Designing a minibinder against a minor tail protein

Our starting design is a small helical binder, and its target is a minor tail protein, possibly just one domain of it.

Target sequence: MEFQDFLDKLYQVFSQTTGAEDRFWVVEDNSAEGVGVWDLVAVDQEDRREYLGRFSNEADADFVASIHGAITDMVRRSMEAIDDAARLELERDNLMGRVFDLELEIQGLKSELDRYEGAE

Starting binder: SMTEEIRALDEPRTDVAVQLAKKRLAKSSPDGSLAERVGVSRSQLELLRFQLESIGNEDAVAFVDELLA

This is the structural model for those sequences.
Amino acid sequence: MEFQDFLDKLYQVFSQTTGAEDRFWVVEDNSAEGVGVWDLVAVDQEDRREYLGRFSNEADADFVASIHGAITDMVRRSMEAIDDAARLELERDNLMGRVFDLELEIQGLKSELDRYEGAE
Amino acid sequence: SMTEEIRALDEPRTDVAVQLAKKRLAKSSPDGSLAERVGVSRSQLELLRFQLESIGNEDAVAFVDELLA
Repeated sequence: MEFQDFLDKLYQVFSQTTGAEDRFWVVEDNSAEGVGVWDLVAVDQEDRREYLGRFSNEADADFVASIHGAITDMVRRSMEAIDDAARLELERDNLMGRVFDLELEIQGLKSELDRYEGAE
Repeated sequence: SMTEEIRALDEPRTDVAVQLAKKRLAKSSPDGSLAERVGVSRSQLELLRFQLESIGNEDAVAFVDELLA
């Protein structure tokens, strides 16, 4: 599996989540309902809420909310890095070809110079 | 292309987060820190800042920096 296929799959999984286009996932402390009650909710810009789930560990809830919020940036930057690497590789290959051509020209000129000096 | 699809999603999504934060500040009691009034973890705010910076939204970066201060 190419890394780009992996990133595309990751984006597709993300895109099916609640509010992928228009909501931000946040963690709400609802410890008044019991010890270790951390609710994950998807909220829009009008603070309209959609309940997603409940965690007993704040760090687990925060991790899920954080990754959901950051996933598109991570995928985009990864794809840009792949594109940049491909561009640089092509540029490197072109430069290597120019170096090879120049080396051939130098050897040709050296051979011609040797023939001229040797014939004398 | 997938990069164009993702970029088209990044701007609206980060805007949702910024507008939510602003709405919560406008509605909240001034008794807490800005971050407490917004109700978004420091980790999420730091990640949001990276996202806003990467798409070049400098005004929103400055706003999030105020929340993180």

The binder's first helix runs from the target's Y11 and M79, past T72 and R76, to the acidic E46 and D47. Its third helix lies along the target from F24 and S66 to R77. Every structure and binding effect here is inferred by computation, not observed.

Mutant 1 carries T3V, K23R and I55L. The predicted effect is that binding gets stronger. In the first helix, V3 settles against the target's M79 and E80, which threonine only grazed, and R23 trades a salt bridge with target E46 for a hydrogen bond to its backbone. L55 remains peripheral. We can't divide the credit, but all three mutations go forward.

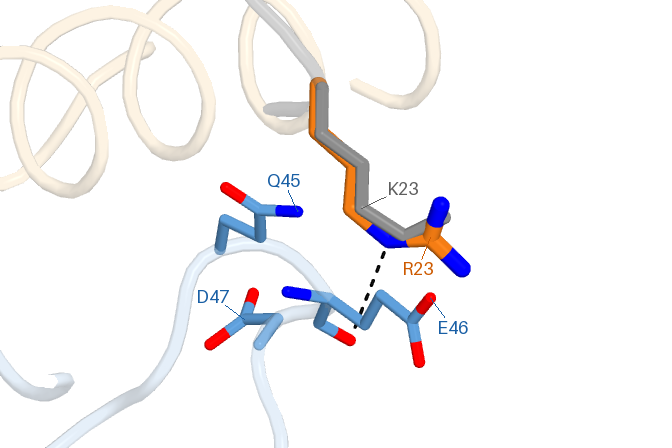
K23R beside target Q45, E46 and D47, with the old side chain gray, the new one orange and target residues blue. Each close-up shows one of several predicted models, with close polar atoms joined by dashes; only those that persist from model to model count as bonds in the text.

Mutant 2 carries R7N and Q44N. With these in place, predicted binding is weaker than for the running best. Position 7 gives up its salt bridge to target E80. In the third helix, the shorter N44 still hydrogen-bonds to the target's W25 backbone but no longer reaches A65, so glutamine's length may matter.

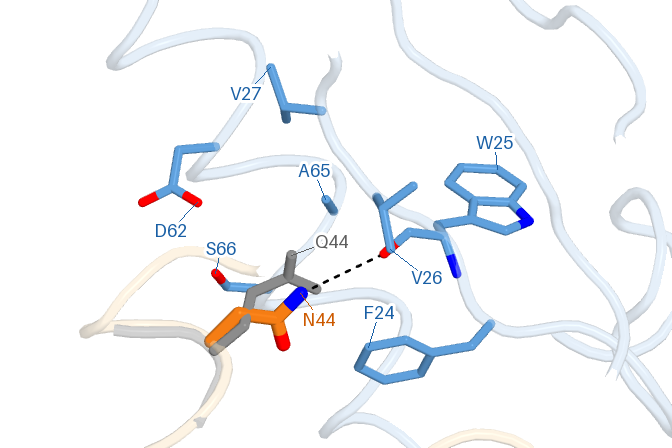
Q44N with target F24, W25, A65 and S66.

Mutant 3 carries M2W and V16H. What they do, basically, is reduce predicted binding. W2 adds contact with the target's L7 and V75, but H16 loses the target's R23 and D44, and binder I6 comes away from V75. Extra bulk at the helix tip apparently doesn't compensate.

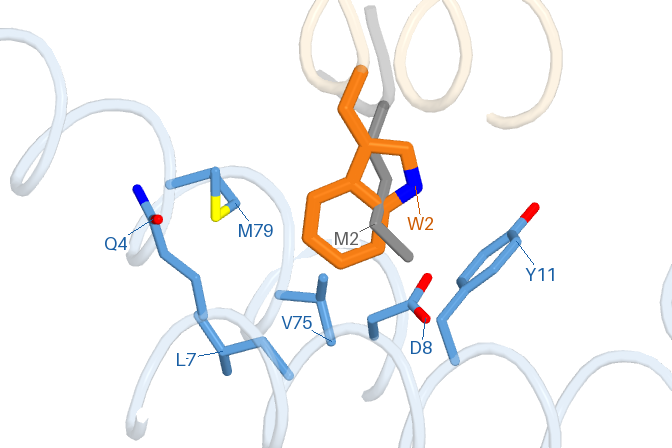
M2W with target L7, D8, Y11, V75 and M79.

Mutant 4 carries I6F and D10Y. The modelled interface is plausibly less stable. F6 exchanges target T72 for M79. Y10 hydrogen-bonds to target D73, but aspartate's bond to T72 and salt bridge to R76 disappear. Two rings may fit this stretch poorly.

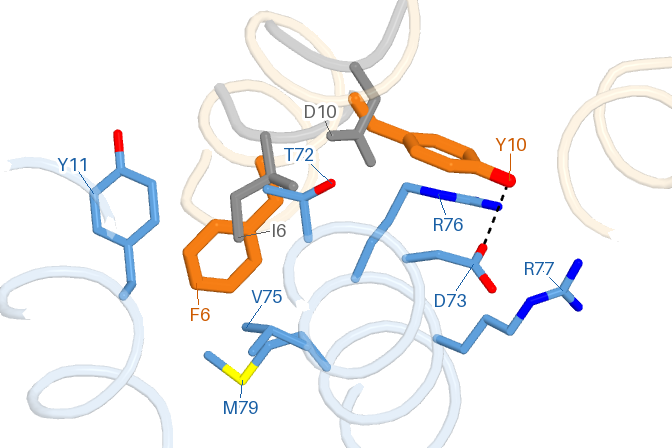
I6F and D10Y with target Y11, T72, D73, R76 and M79.

Mutant 5 carries V3F, R7K and R13L. Binding is predicted to get neither stronger nor weaker. F3 touches the same residues as valine, and K7 loses the bridge to target E80. L13 gives up arginine's hydrogen bonds to target A20, H68 and T72, resting instead against E21, D22 and T72. Those bonds seem dispensable in this combination, which we don't keep.

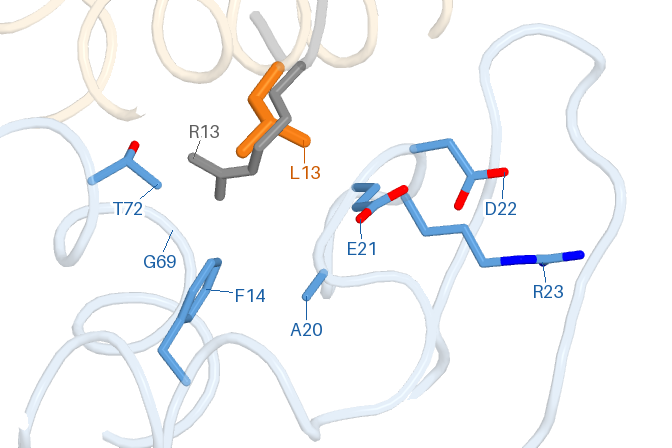
R13L with target A20, E21, D22 and T72.

Mutant 6 carries M2Y, D10F and R13N. With these in place, computed binding is weaker than for the running best. Y2 finds no lasting partner where methionine touched target D8, Y11 and M79. F10 replaces polar bonds with packing, and the short N13 bonds only to the target's R23 backbone. Binder I6 also leaves T72 and R76, suggesting a looser first helix.

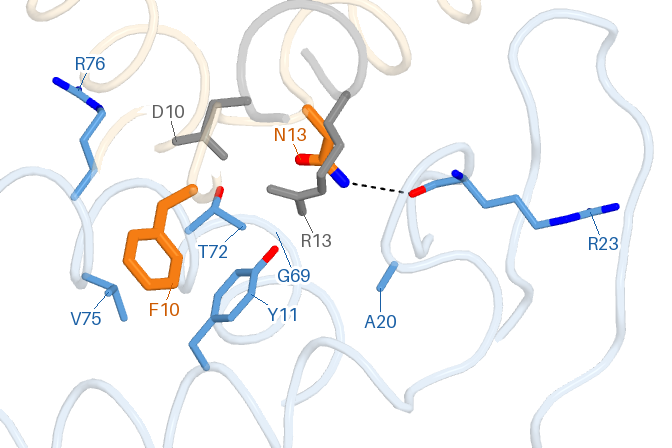
R13N and D10F with target Y11, R23, T72 and R76.

Mutant 7 carries R13L and G39I. These sharply reduce predicted binding, leaving no reliable pose to inspect. Since R13L was tolerated in mutant 5, suspicion falls on G39I, in a binder loop skimming target V26 and V27. Glycine may allow a turn that isoleucine resists, though the mutation isn't isolated.

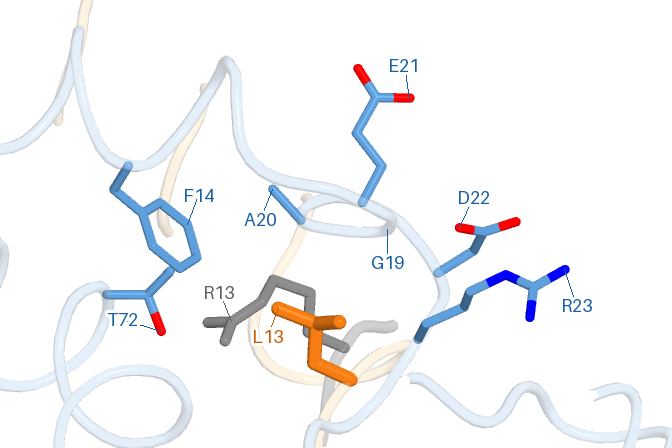
R13L with target F14, A20, E21 and T72.

Mutant 8 carries D10E and A17R. The modelled interface is plausibly far less stable, and the binder's placement is uncertain. E10 keeps its charge but lengthens the side chain that bonded to target T72 and R76. R17 puts a long, charged group where alanine sat against target F24, so crowding is a reasonable guess.

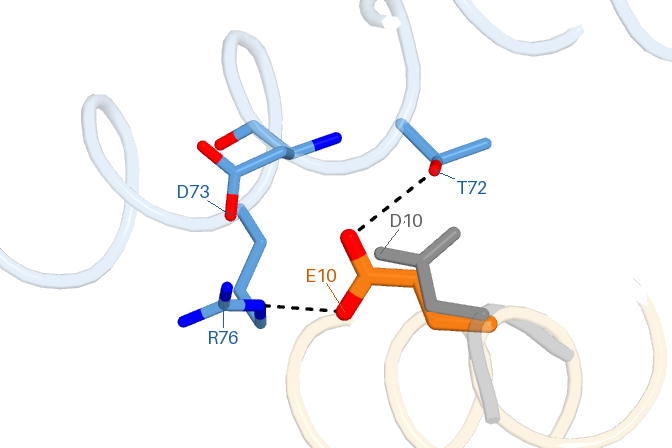
D10E with target T72, D73 and R76.

Mutant 9 carries R24V and F50Y. The predicted effect is that binding gets much weaker, with no trustworthy pose. Valine cannot replace binder R24's salt bridges to target E28 and D47. F50 bonded to target R77 through its backbone, which tyrosine shares, so the lost charge is the more natural suspect.

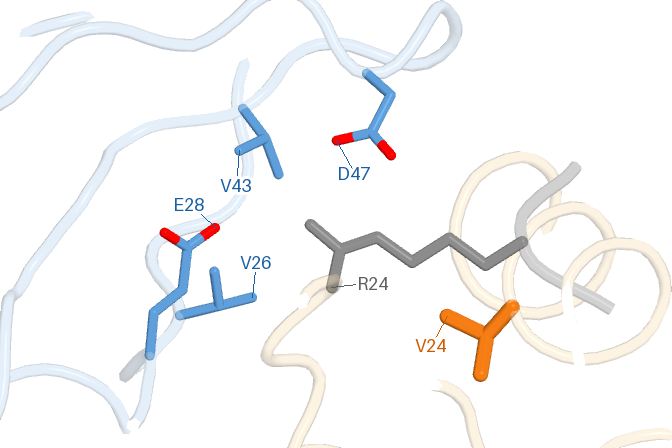
R24V laid onto the earlier design's pose, with target E28 and D47.

Mutant 10 carries L9F and D10N. With these in place, predicted binding is weaker than for the running best. F9 adds contact with target F14 and T72, while binder I6 loses T72 and V75, perhaps displaced by the ring. N10 keeps the hydrogen bond to T72 but lets go of R76.

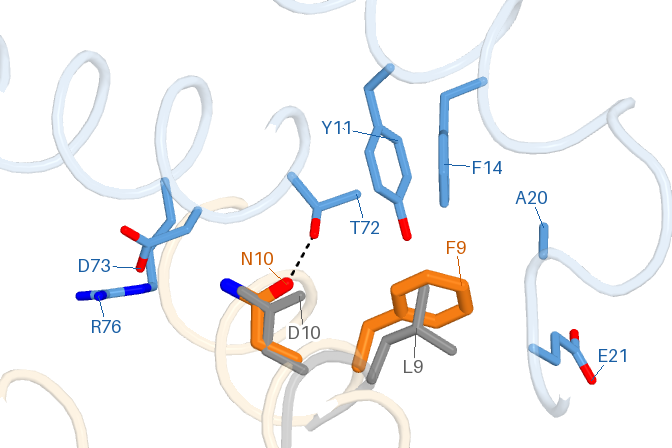
L9F and D10N with target Y11, F14, T72 and R76.

Mutant 11 carries L9T and F50A. What they do is boost predicted binding. Where leucine lay against target Y11 and E21, the small T9 hydrogen-bonds to Y11. A50 keeps the backbone bond to target R77, so that contact needs no ring. Either mutation could be responsible, and both join the running best.

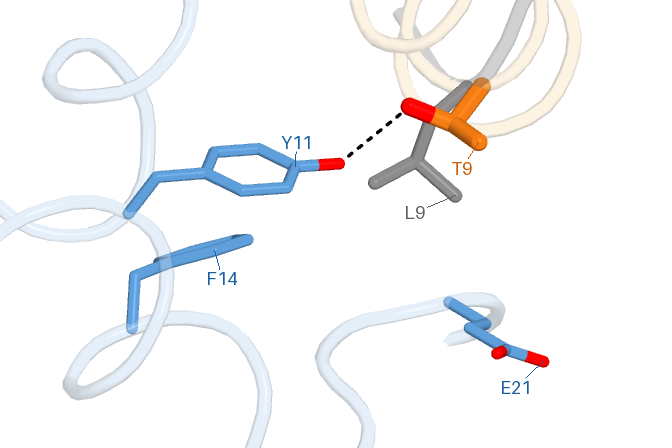
L9T with target Y11, F14 and E21.

Mutant 12 carries I6A, R13Q and R23K. The modelled interface is plausibly much less stable, and no dependable pose emerges. Alanine removes most of the side chain that nestled among target Y11, T72 and R76. Q13 shortens the residue that reached F14 and A20, while K23 restores the starting lysine. Lost packing at position 6 is one candidate explanation.

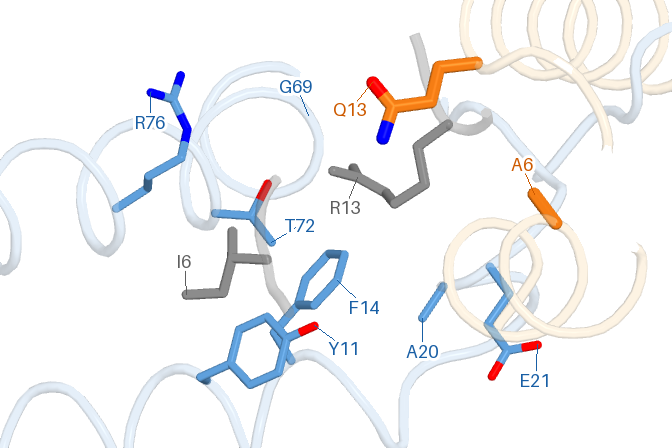
R13Q and I6A laid onto the earlier design's pose, with target Y11, F14, T72 and R76.

Mutant 13 carries R13L, V16Y and S54K. Binding is expected to get far weaker, and the pose is unresolved. Besides removing the hydrogen bonds at position 13, this puts a large ring where valine fitted among target D22, R23, D44 and Q45. It also sets a positive lysine beside target R76, serine's former partner. Crowding or repulsion could each contribute.

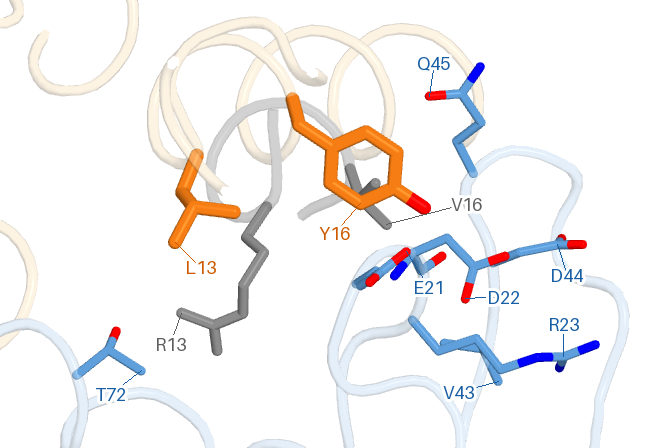
V16Y and R13L laid onto the earlier design's pose, with target D22, R23, Q45 and T72.

Mutant 14 carries D10Q, P12K and R13Q. With these in place, predicted binding is stronger than for the running best. Q10 trades the R76 salt bridge for hydrogen bonds to target D73 and R76, as an amide can both donate and accept. K12 bridges to target E21, where proline had no lasting contact. Q13 leaves F14 and A20, keeps T72 and bonds to the H68 backbone, so glutamine here needn't be harmful, despite mutant 12. All three go forward together.

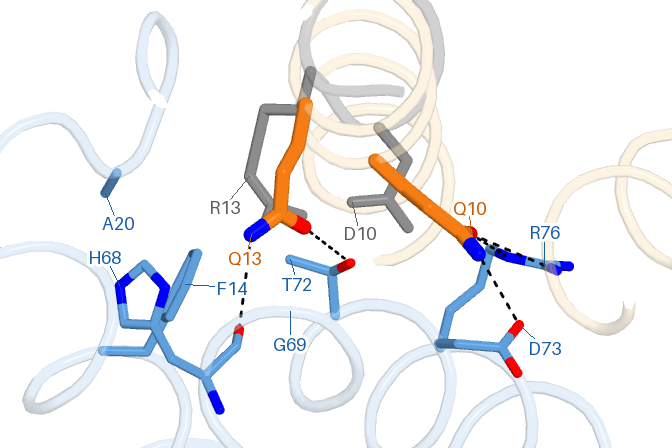
R13Q and D10Q with target H68, G69, T72, D73 and R76.

Mutant 15 carries Q19E and G32E. These reduce predicted binding. Position 19 only brushes target Q45 before and after, and loop position 32 stays clear of the target. The contacts don't explain this result, although added negative charge may suit an acidic target poorly.

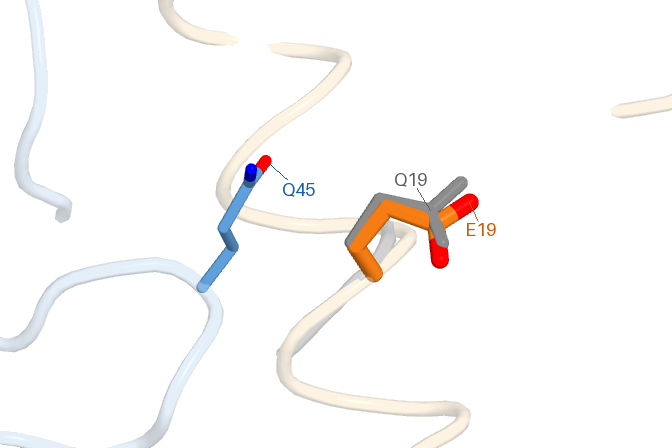
Q19E beside target Q45.

Mutant 16 carries Q51H and L55W. The modelled interface is plausibly far less stable. H51 hydrogen-bonds to target D73 but loses glutamine's bond to the G69 backbone, and W55 remains marginal. Between them, binder S54 loses its bonds to D73 and R76, suggesting that the rings disturb the third helix's seating.

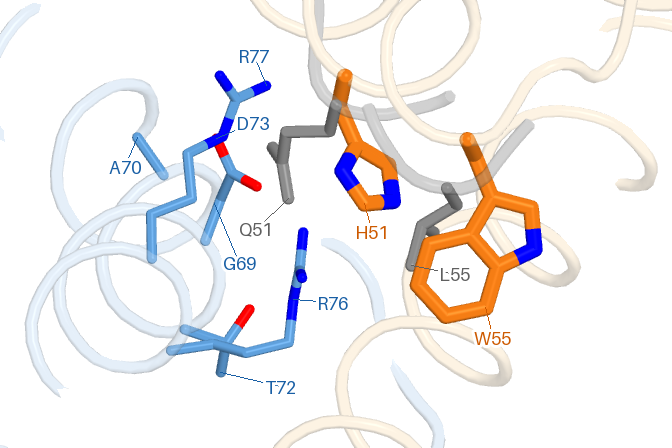
Q51H and L55W with target G69, D73 and R76.

Mutant 17 carries R7N, R24Q and L47E. The computed effect is that binding gets much weaker, with no convincing placement. N7 shortens a side chain lying against target R76, Q24 cannot form salt bridges to target E28 and D47, and binder E47 puts a charge where leucine touched S66. As in mutant 9, losing R24 is suggestive but not isolated.

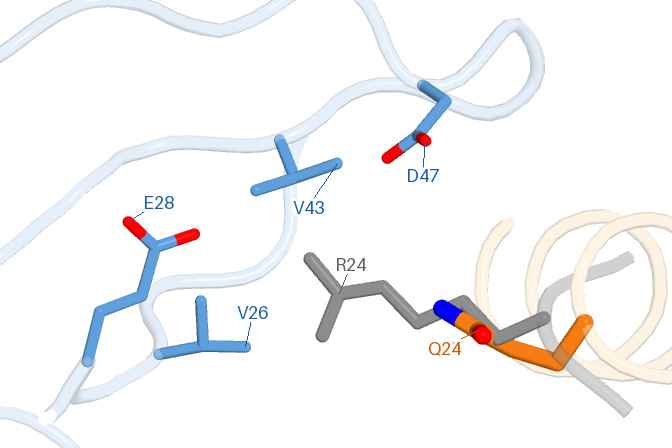
R24Q with target V26, E28, V43 and D47.

The overall best is mutant 14, carrying T3V, L9T, D10Q, P12K, R13Q, K23R, F50A and I55L. Its interface is confidently modelled, and its predicted binding is far stronger than the start's.

Final binder: SMVEEIRATQEKQTDVAVQLAKRRLAKSSPDGSLAERVGVSRSQLELLRAQLESLGNEDAVAFVDELLA

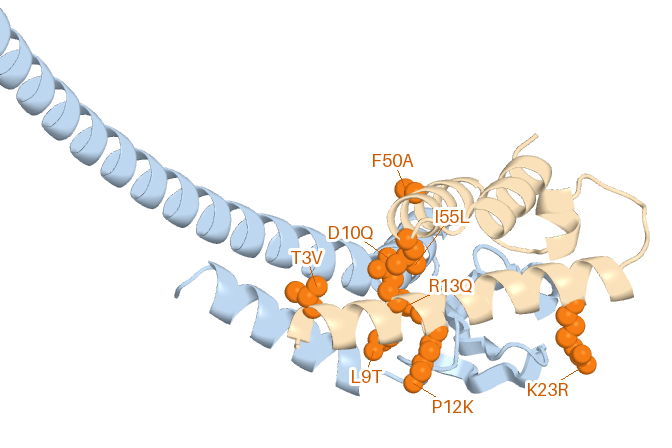
The final complex, target pale blue and binder pale orange, with side chains that differ from the start as orange spheres.

So what does this target want? Remembering that mutations always came in groups, the predictions favor modest hydrophobic side chains at binder positions 2, 3 and 6, against the target's Y11 and M79, and compact ones at 16 and 17, near its D22 and F24. They favor threonine at 9, glutamines at 10 and 13 to hydrogen-bond along the target's H68 to R76 helix, and positive charges at 12, 23 and 24, facing its E21, E46, E28 and D47. In the third helix, they favor keeping Q44, L47, Q51 and S54, while alanine suffices at 50. They argue against bulky rings at 2, 6, 9, 10, 16, 51 and 55 and, more tentatively, against adding acids, shrinking I6 or replacing R24 or G39.